A surface crowded with arginine posed a double chemical problem: each guanidinium group carried a charge that needed a partner, yet its flat face and long stem also offered room for nonpolar packing. The target, a bacterial protein with a MerR-type helix-turn-helix domain, presented such a surface, interspersed with tyrosines, to an antibody Fv.

Target sequence: MYAGGVLKRINGLTYDRLTYFVRAGYVRPKKIKRESLYYNDFSEEDVQLIKRAWRFISHHNVRTRAAFKRARKEGEDKQLSLNLR

Starting binder: VH: EVQLQQFGAELVKPGASVKISCKASGYTFTGYDMDWVKQSHGKSLEWIGDIFPSDDKTVYNQKFKGKATLTVDKSSSTAYMELRSLTSEDTAIYYCARDNGKALDHWGQGTSVTVSS VL: DIVMTQSPSSLSVSAGEKVTMSCKSSQSLLYKGNGKNYLAWYQQKPGQPPKLLISGASTRESGVPDRFTGSGSGTDFTLTISSVQAEDLAVYYCQNYDDNPFTFGAGTKLELK

Predicted starting complex, target first:
């Protein structure tokens, strides 16, 4: 999923924010080269991570690194709960 | 060339407010956080907060909530910090700094705020 | 808040000597998502703003001489100057780059004998 698709799925997220998350190293999408241009291809896991982190940033005024740290932990806890079923 | 321009000095009375500016150039203003840092007497550095210009979202150090208000004017690529209800404890140098998501990679020259009766 | 503890508070050395200074954080600065430490070092000369030297604990900023080396991980970090020059006289600050708010160490002042 490219940046345009990610922005459609996450309300209030701007292209500049998404670019910042990648530049800062908080999300590492697959890089795809097409006709001398590089594109970020975000996995479903990337999108869910960004969505959880954006909720912390936008609704709880959490800084970016702490937001992604919490977003990863929340994803791990959710997966652990599913595994216990 | 990334530049952050601040003016050098403000002399203000206790109880007043001051609004200091940081004019950015040489980069995409909306793509980076702008952070504000206080330095008392050329010693400790204290982070005040930041603002992301593309969406105006702010994060404040709890210590500075109610003291500092961060805003931006995207059309002029200028960040502002307003300090209110000034006391002698607010006497310091205040820096703006560009935040690249890993560190504060470019700093303004600082604005010296002196609060005296 | 993450407490950043720098030692020593000051150093007095001769030009050409090797200098090592310590920065310890009260919590790990390692981000498991990419394996990087969110720790920065700044140099501040008298009458100047801080200048970024190193990000990610070990990545030199463009234009920073290679005599400056950052190392360490987790909670323990070191800045080394391999051969001190007169222009290196400054206070050196480490900074946690985490959201509990950003905090700085008290600094290590470097002086020449």
């Amino acid at each position: 999923m490219y940046a345009g698709g990610v922005l459609k799925r996450i309300n209030g997220l701007t292209y500049d924010r998404l670019t910042y998350f990648v530049r800062a190293g908080y999300v590492r999408p697959k890089k795809i080269k097409r006709e001398s241009l590089y594109y970020n291809d975000f996995s479903e896991e990337d999108v869910q991570l960004i969505k959880r982190a954006w909720r912390f940033i936008s609704h709880h005024n959490v800084r970016t690194r702490a937001a992604f740290k919490r977003a990863r932990k929340e994803g791990e806890d959710k997966q652990l709960s599913l595994n216990l079923r | 060339e990334v530049q952050l321009q601040q003016f050098g000095a403000e002399l203000v009375k206790p109880g007043a407010s001051v609004k200091i500016s940081c004019k950015a150039s040489g980069y995409t203003f909306t793509g980076y956080d702008m952070d504000w840092v206080k330095q008392s007497h050329g010693k400790s550095l204290e982070w005040i907060g930041d603002i992301f210009p593309s969406d105006d979202k702010t994060v404040y150090n709890q210590k500075f909530k109610g003291k500092a208000t961060l805003t931006v004017d995207k059309s002029s690529s200028t960040a502002y910090m307003e300090l209110r209800s000034l006391t002698s404890e607010d006497t310091a140098i205040y820096y703006c700094a560009r935040d690249n998501g890993k560190a504060l990679d470019h700093w303004g020259q600082g604005t010296s705020v002196t609060v005296s009766s | 808040d993450i407490v950043m503890t720098q030692s020593p508070s000051s150093l007095s050395v001769s030009a050409g000597e090797k200098v090592t200074m310590s920065c310890k954080s009260s919590q790990s600065l390692l981000y498991k998502g990419n394996g990087k430490n969110y720790l920065a070092w700044y140099q501040q000369k008298p009458g100047q703003p801080p200048k970024l030297l190193i990000s990610g604990a070990s990545t030199r900023e463009s234009g920073v001489p290679d005599r400056f080396t950052g190392s360490g991980s987790g909670t323990d970090f070191t800045l080394t100057i391999s051969s001190v020059q007169a222009e290196d006289l400054a206070v050196y600050y480490c900074q946690n780059y985490d959201d509990n708010p950003f905090t700085f160490g008290a600094g290590t002042k470097l002086e020449l004998k």

All structures here were computed, and every statement about binding came from a prediction for the modelled interface, never from a measurement. Numbering runs sequentially along each chain, without an antibody numbering scheme. Binder residues are marked VH or VL, and unmarked residues belong to the target. Each mutant was made from, and compared with, the best design so far, called the incumbent.

## Mutant 1: VH 33

Our model estimated that D to G at VH position 33 boosted binding. This CDR-H1 aspartate had hydrogen-bonded to Y20 and packed against it. Glycine only grazed the ring, and a backbone hydrogen bond from VH G101 to Y20 also disappeared. Lost contacts could not explain a gain, though burying the carboxylate may have cost more than it returned. The mutant became the incumbent.

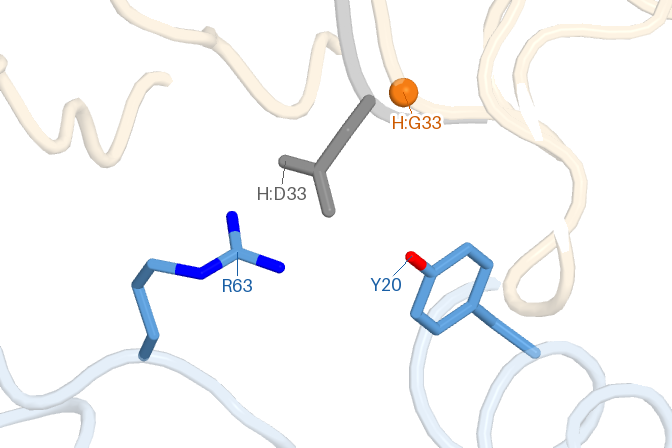
D to G at VH position 33 near Y20 and R63, with the old side chain gray, the new one orange and target residues blue. The close-ups each come from a single predicted structure, whose polar contacts are dashed; some don't hold up in repeat predictions, and the text doesn't count them.

## Mutant 2: VH 54

With S to L at VH position 54, predicted binding weakened sharply. The CDR-H2 serine had hydrogen-bonded to T14 and rested against T14 and D16. The mutant could not be placed reliably, so a poor fit of bulky leucine at this polar spot remained only an inference.

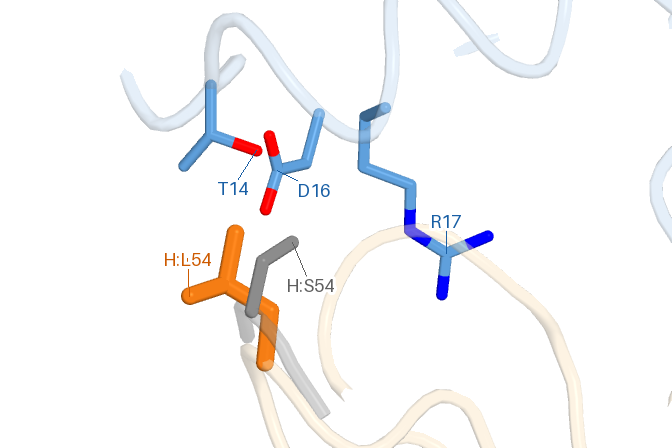
S to L at VH position 54, with T14, D16 and R17.

## Mutant 3: VH 31 and VL 102

The computed verdict on G to K at VH position 31, together with F to L at VL position 102, was improved binding. The CDR-H1 lysine kept the backbone hydrogen bond to R23 and added packing against D16, while the CDR-L3 leucine lay against R63 as phenylalanine had. VH D35 gained a salt bridge to R63, although some VL contacts with R65 and K69 lapsed. Neither mutation could be credited alone, and both were carried forward.

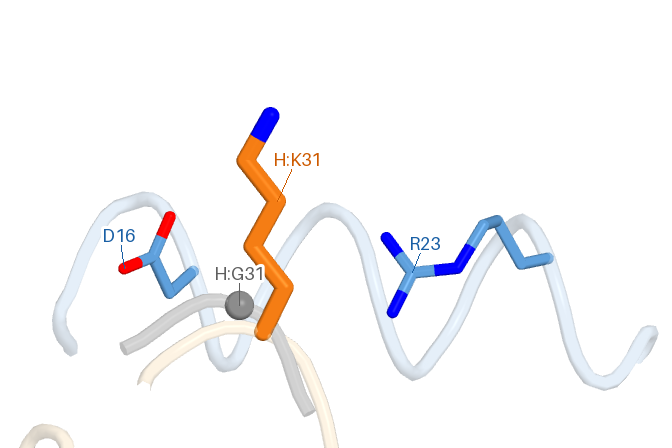
G to K at VH position 31, with D16 and R23.

## Mutant 4: VH 99

Introduced into the incumbent, D to L at VH position 99 severely impaired predicted binding. This CDR-H3 aspartate had made a salt bridge to R63 and a hydrogen bond to Y20. Leucine could supply neither and found no lasting contact, and the binder shifted on the target. The carboxylate appeared to anchor the pose.

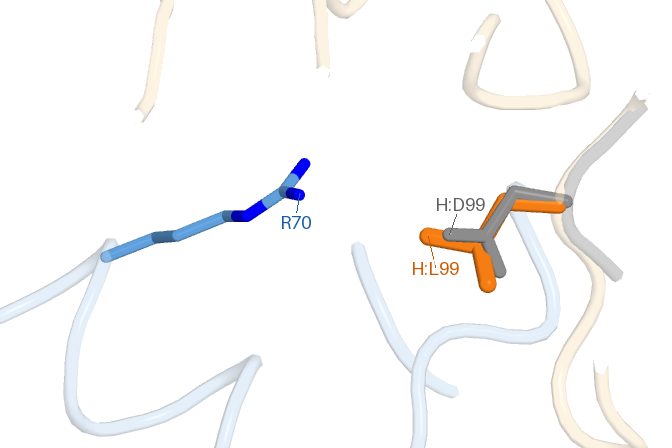
D to L at VH position 99, with R70 drawn and the old binder superimposed on the new pose.

## Mutant 5: VH 52 and VL 102

Pairing F to Y at VH position 52 with L to F at VL position 102 was predicted to be strongly destabilizing for binding. In CDR-H2, VH F52 had packed against D16, R17 and Y20. Tyrosine traded the D16 packing for a hydrogen bond to its backbone, the restored VL F102 still met R63, and the VH D35 salt bridge vanished. The added hydroxyl may have fitted poorly, but its effect was not isolated.

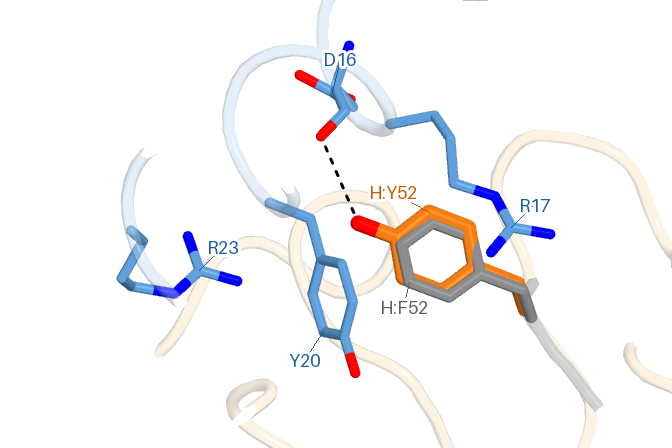
F to Y at VH position 52, with D16, R17, Y20 and R23.

## Mutant 6: VH 31 and VL 101

The mutant with K to D at VH position 31 and P to V at VL position 101 was predicted to bind about as tightly as the incumbent, which stayed. The aspartate put like charge near D16 but preserved the backbone bond to R23. Neither residue at VL 101 engaged the target steadily. Lysine therefore seemed dispensable, although new contacts, including VH S54 against D16, may have offset a penalty.

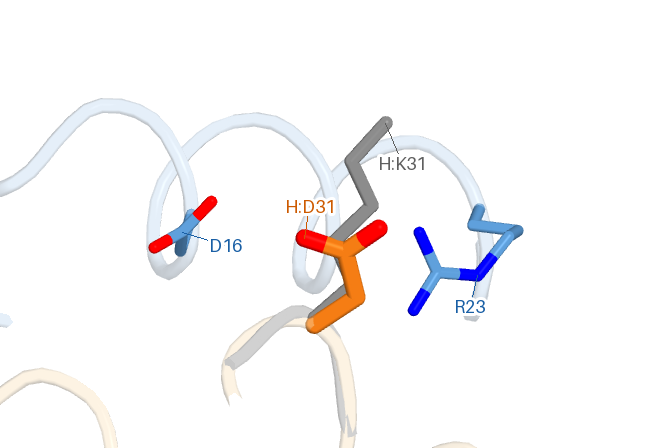
K to D at VH position 31, with D16 and R23.

## Mutant 7: VH 35 and VL 100

Our model estimated that D to Y at VH position 35, with N to L at VL position 100, diminished binding. The CDR-H1 tyrosine replaced a salt bridge to R63 with a hydrogen bond, and the CDR-L3 leucine packed against R63 as asparagine had. VH D50 and VH D99 also lost their salt bridges to this arginine, suggesting that the pair disrupted its acidic surroundings.

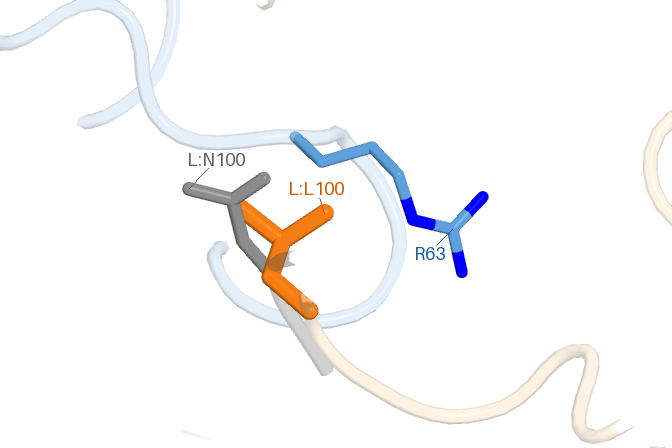
N to L at VL position 100, with R63.

## Mutant 8: VH 32 and VL 97

With Y to L at VH position 32 and Y to R at VL position 97, predicted binding fell steeply. The CDR-H1 leucine retained packing against R23 and added Y20. In CDR-L3, a tyrosine that had hydrogen-bonded to R63 and packed against it gave way to a like charge. Repulsion was a plausible cause, though the mutations were not separated.

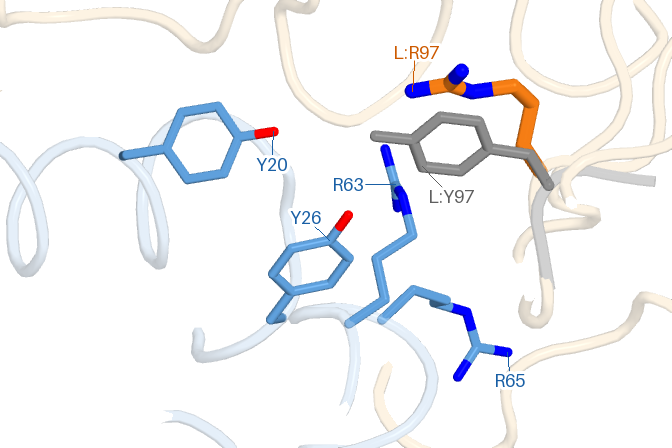
Y to R at VL position 97, with Y20, Y26, R63 and R65.

## Mutant 9: VH 55 and VL 38

The computed verdict on D to N at VH position 55, plus Y to R at VL position 38, was greatly reduced binding. VH D55 had formed a salt bridge with R17, while VL Y38 in CDR-L1 had packed against Y26 and R65 and hydrogen-bonded to the A24 backbone. No dependable pose emerged. Both mutations made the binder more positive, which probably suited this basic surface badly.

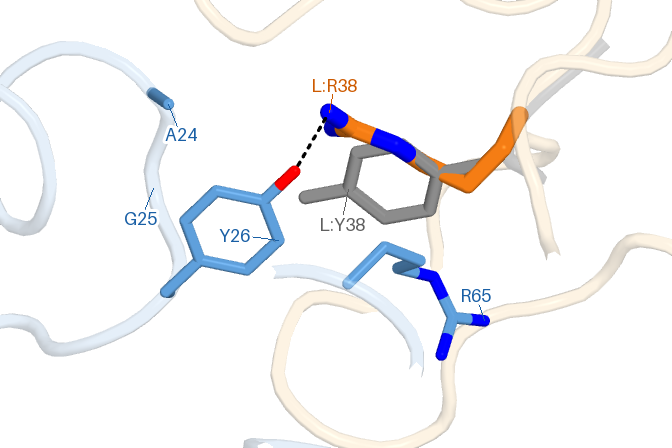
Y to R at VL position 38, with A24, G25, Y26 and R65.

## Mutant 10: VH 59

Placed in the incumbent, V to G at VH position 59 left predicted binding essentially unaltered and was not kept. The CDR-H2 valine had leaned on R63, whereas glycine merely brushed N61. The VH D35 salt bridge went too, while VH D55 gained packing against W54. Neither lost contact appeared essential.

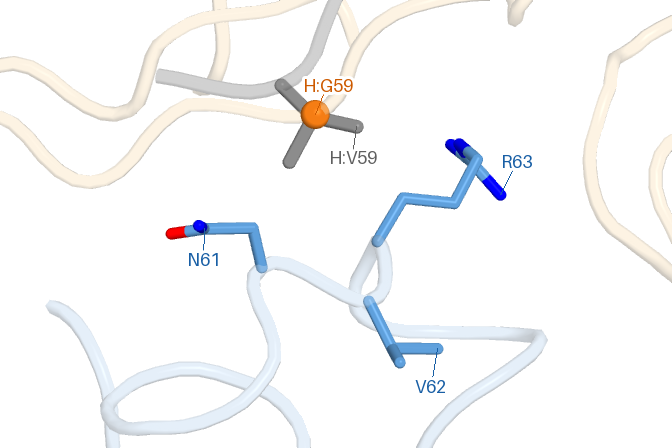
V to G at VH position 59, with N61, V62 and R63.

## Mutant 11: VH 99

D to Y at VH position 99 was classed by the model as highly destabilizing for binding. The ring packed against R63, but the aspartate's salt bridge and its hydrogen bond to Y20 were gone, as was the hydrogen bond from VL Y97 to R63. Together with the leucine result, this suggested that the position needed a compact, charged side chain.

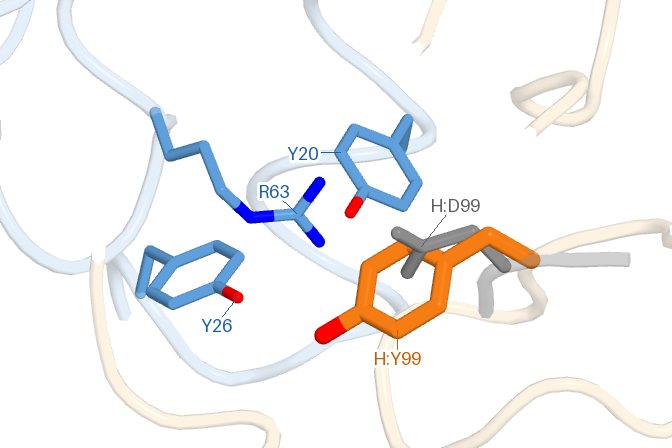
D to Y at VH position 99, with Y20, Y26 and R63.

## Mutant 12: VL 38

The mutant with Y to F at VL position 38 was expected to bind about as well as the incumbent, and did not replace it. Removing the hydroxyl ended the hydrogen bond to the A24 backbone, but the ring still packed against Y26 and R65. Packing seemed to be the more useful contribution.

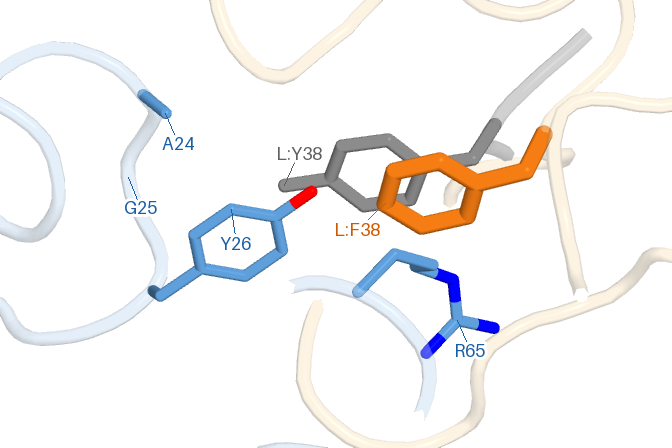
Y to F at VL position 38, with A24, G25, Y26 and R65.

## Mutant 13: VH 54 and VL 31

Our model estimated that S to P at VH position 54, with Y to F at VL position 31, greatly diminished binding. Proline packed against D16 but gave up the hydrogen bond to T14, and VH T30 and VH K31 lost their contacts with D16. The CDR-L1 ring stayed against R65 and R72, exchanging F68 for Y26. The earlier leucine result cast suspicion on losing serine, without clearing the VL mutation.

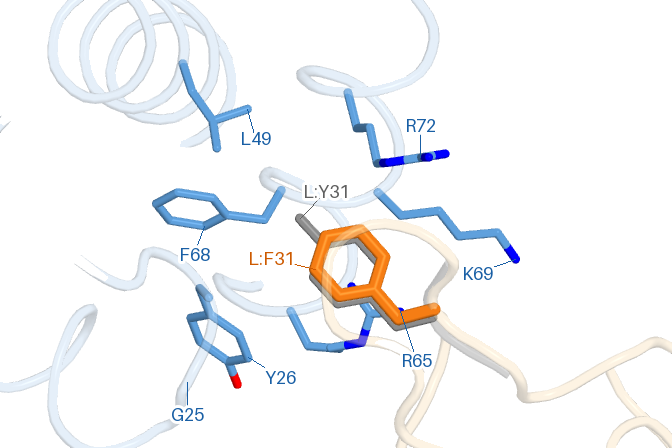
Y to F at VL position 31, with nearby residues including Y26, R65, F68 and R72.

## Mutant 14: VH 35 and VL 98

With D to E at VH position 35 and D to L at VL position 98, predicted binding weakened. Glutamate kept the charge but no longer held R63. The CDR-L3 leucine surrendered salt bridges to R65 and K69 for packing and a backbone hydrogen bond with R65. Since the VH D35 bridge had already seemed expendable, the VL charge was the likelier, though unproven, cause.

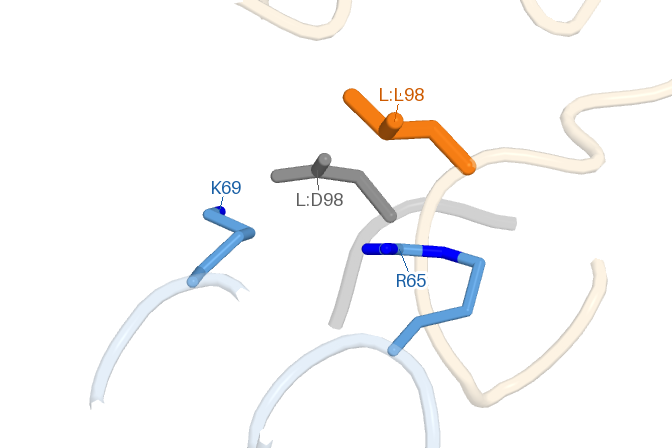
D to L at VL position 98, with R65 and K69.

## Mutant 15: VH 52

The computed verdict on F to E at VH position 52 was much weaker binding. Where the ring had spanned D16, R17 and Y20, glutamate only packed against R17, forming no salt bridge. Even on a basic target, this spot apparently favored a broad nonpolar face, and nearby D16 may have repelled the acid.

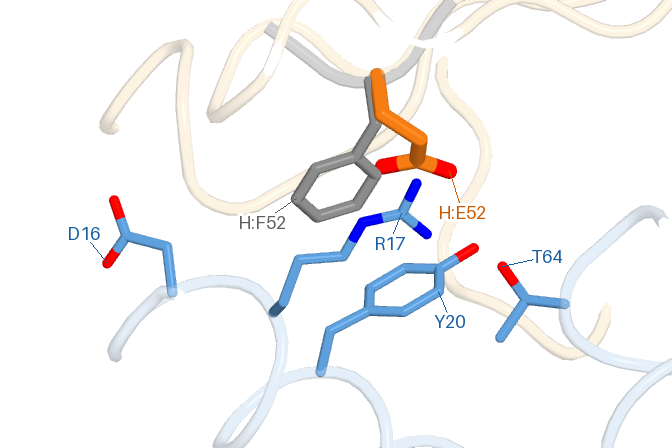
F to E at VH position 52, with D16, R17, Y20 and T64.

## Mutant 16: VH 50 and VL 100

Added to the incumbent, D to Y at VH position 50 and N to E at VL position 100 impaired predicted binding. The CDR-H2 tyrosine packed against R63 and hydrogen-bonded to R17 and T64, but forfeited the aspartate's salt bridge to R63. Glutamate reached the R63 backbone and A66 without pairing with the charge, and the VH D35 bridge also broke. The new contacts apparently did not repay the lost charge pairing.

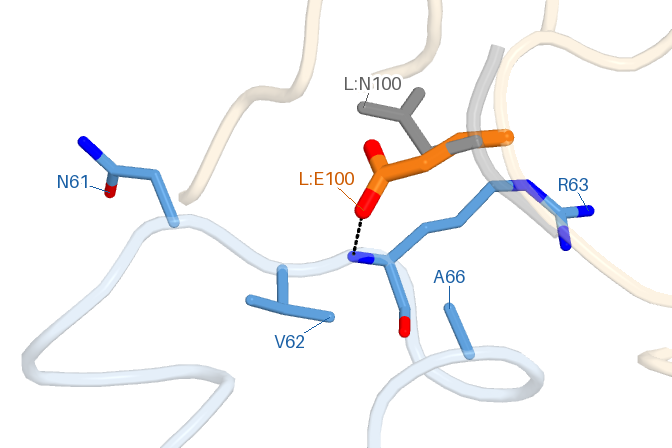
N to E at VL position 100, with N61, V62, R63 and A66.

## Mutant 17: VL 100

N to D at VL position 100 was classed by the model as stabilizing for binding. Aspartate, nearly identical to asparagine in shape, kept the packing against R63 and added a salt bridge and a hydrogen bond to its backbone. These apparently outweighed losing the VH D35 bridge and the bond from VL Y38 to A24. The mutant became the incumbent.

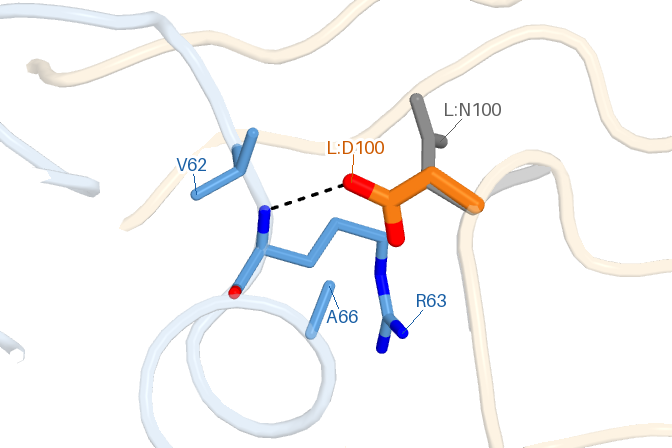
N to D at VL position 100, with V62, R63 and A66.

## What the predictions favored

The best design carried G to K at position 31 and D to G at position 33 in VH, with N to D at position 100 and F to L at position 102 in VL. It was predicted to bind far better than the starting antibody, through a confidently modelled interface.

Final binder: VH: EVQLQQFGAELVKPGASVKISCKASGYTFTKYGMDWVKQSHGKSLEWIGDIFPSDDKTVYNQKFKGKATLTVDKSSSTAYMELRSLTSEDTAIYYCARDNGKALDHWGQGTSVTVSS VL: DIVMTQSPSSLSVSAGEKVTMSCKSSQSLLYKGNGKNYLAWYQQKPGQPPKLLISGASTRESGVPDRFTGSGSGTDFTLTISSVQAEDLAVYYCQNYDDDPLTFGAGTKLELK

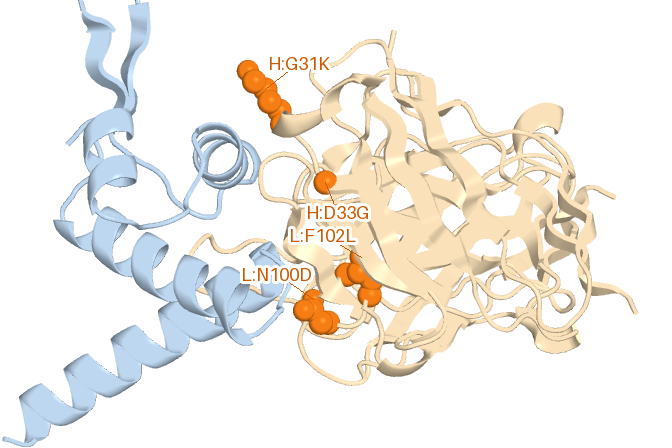
The final complex, with the target pale blue, the binder pale orange and side chains that differ from the start shown as orange spheres.

The predictions favored surrounding R63 with short acids at VH 50, VH 99 and VL 100, with VH W47, VL Y97 and VL L102 packed against it. Single mutations supported the aspartates at VH 99 and VL 100 most directly. Paired mutations also argued for keeping acids at VH 55, facing R17, and VL 98, facing R65 and K69.

Elsewhere the models preferred phenylalanine at VH 52 across D16, R17 and Y20, a small polar serine at VH 54 beside T14, and an aromatic ring at VL 38 against Y26 and R65. VH 31 and VH 59 appeared tolerant. The changes to avoid were new positive charge beside the arginines, bulky neutral replacements for the acids around R63, and indiscriminate use of acids: glycine fared better than aspartate at VH 33, and phenylalanine far better than glutamate at VH 52.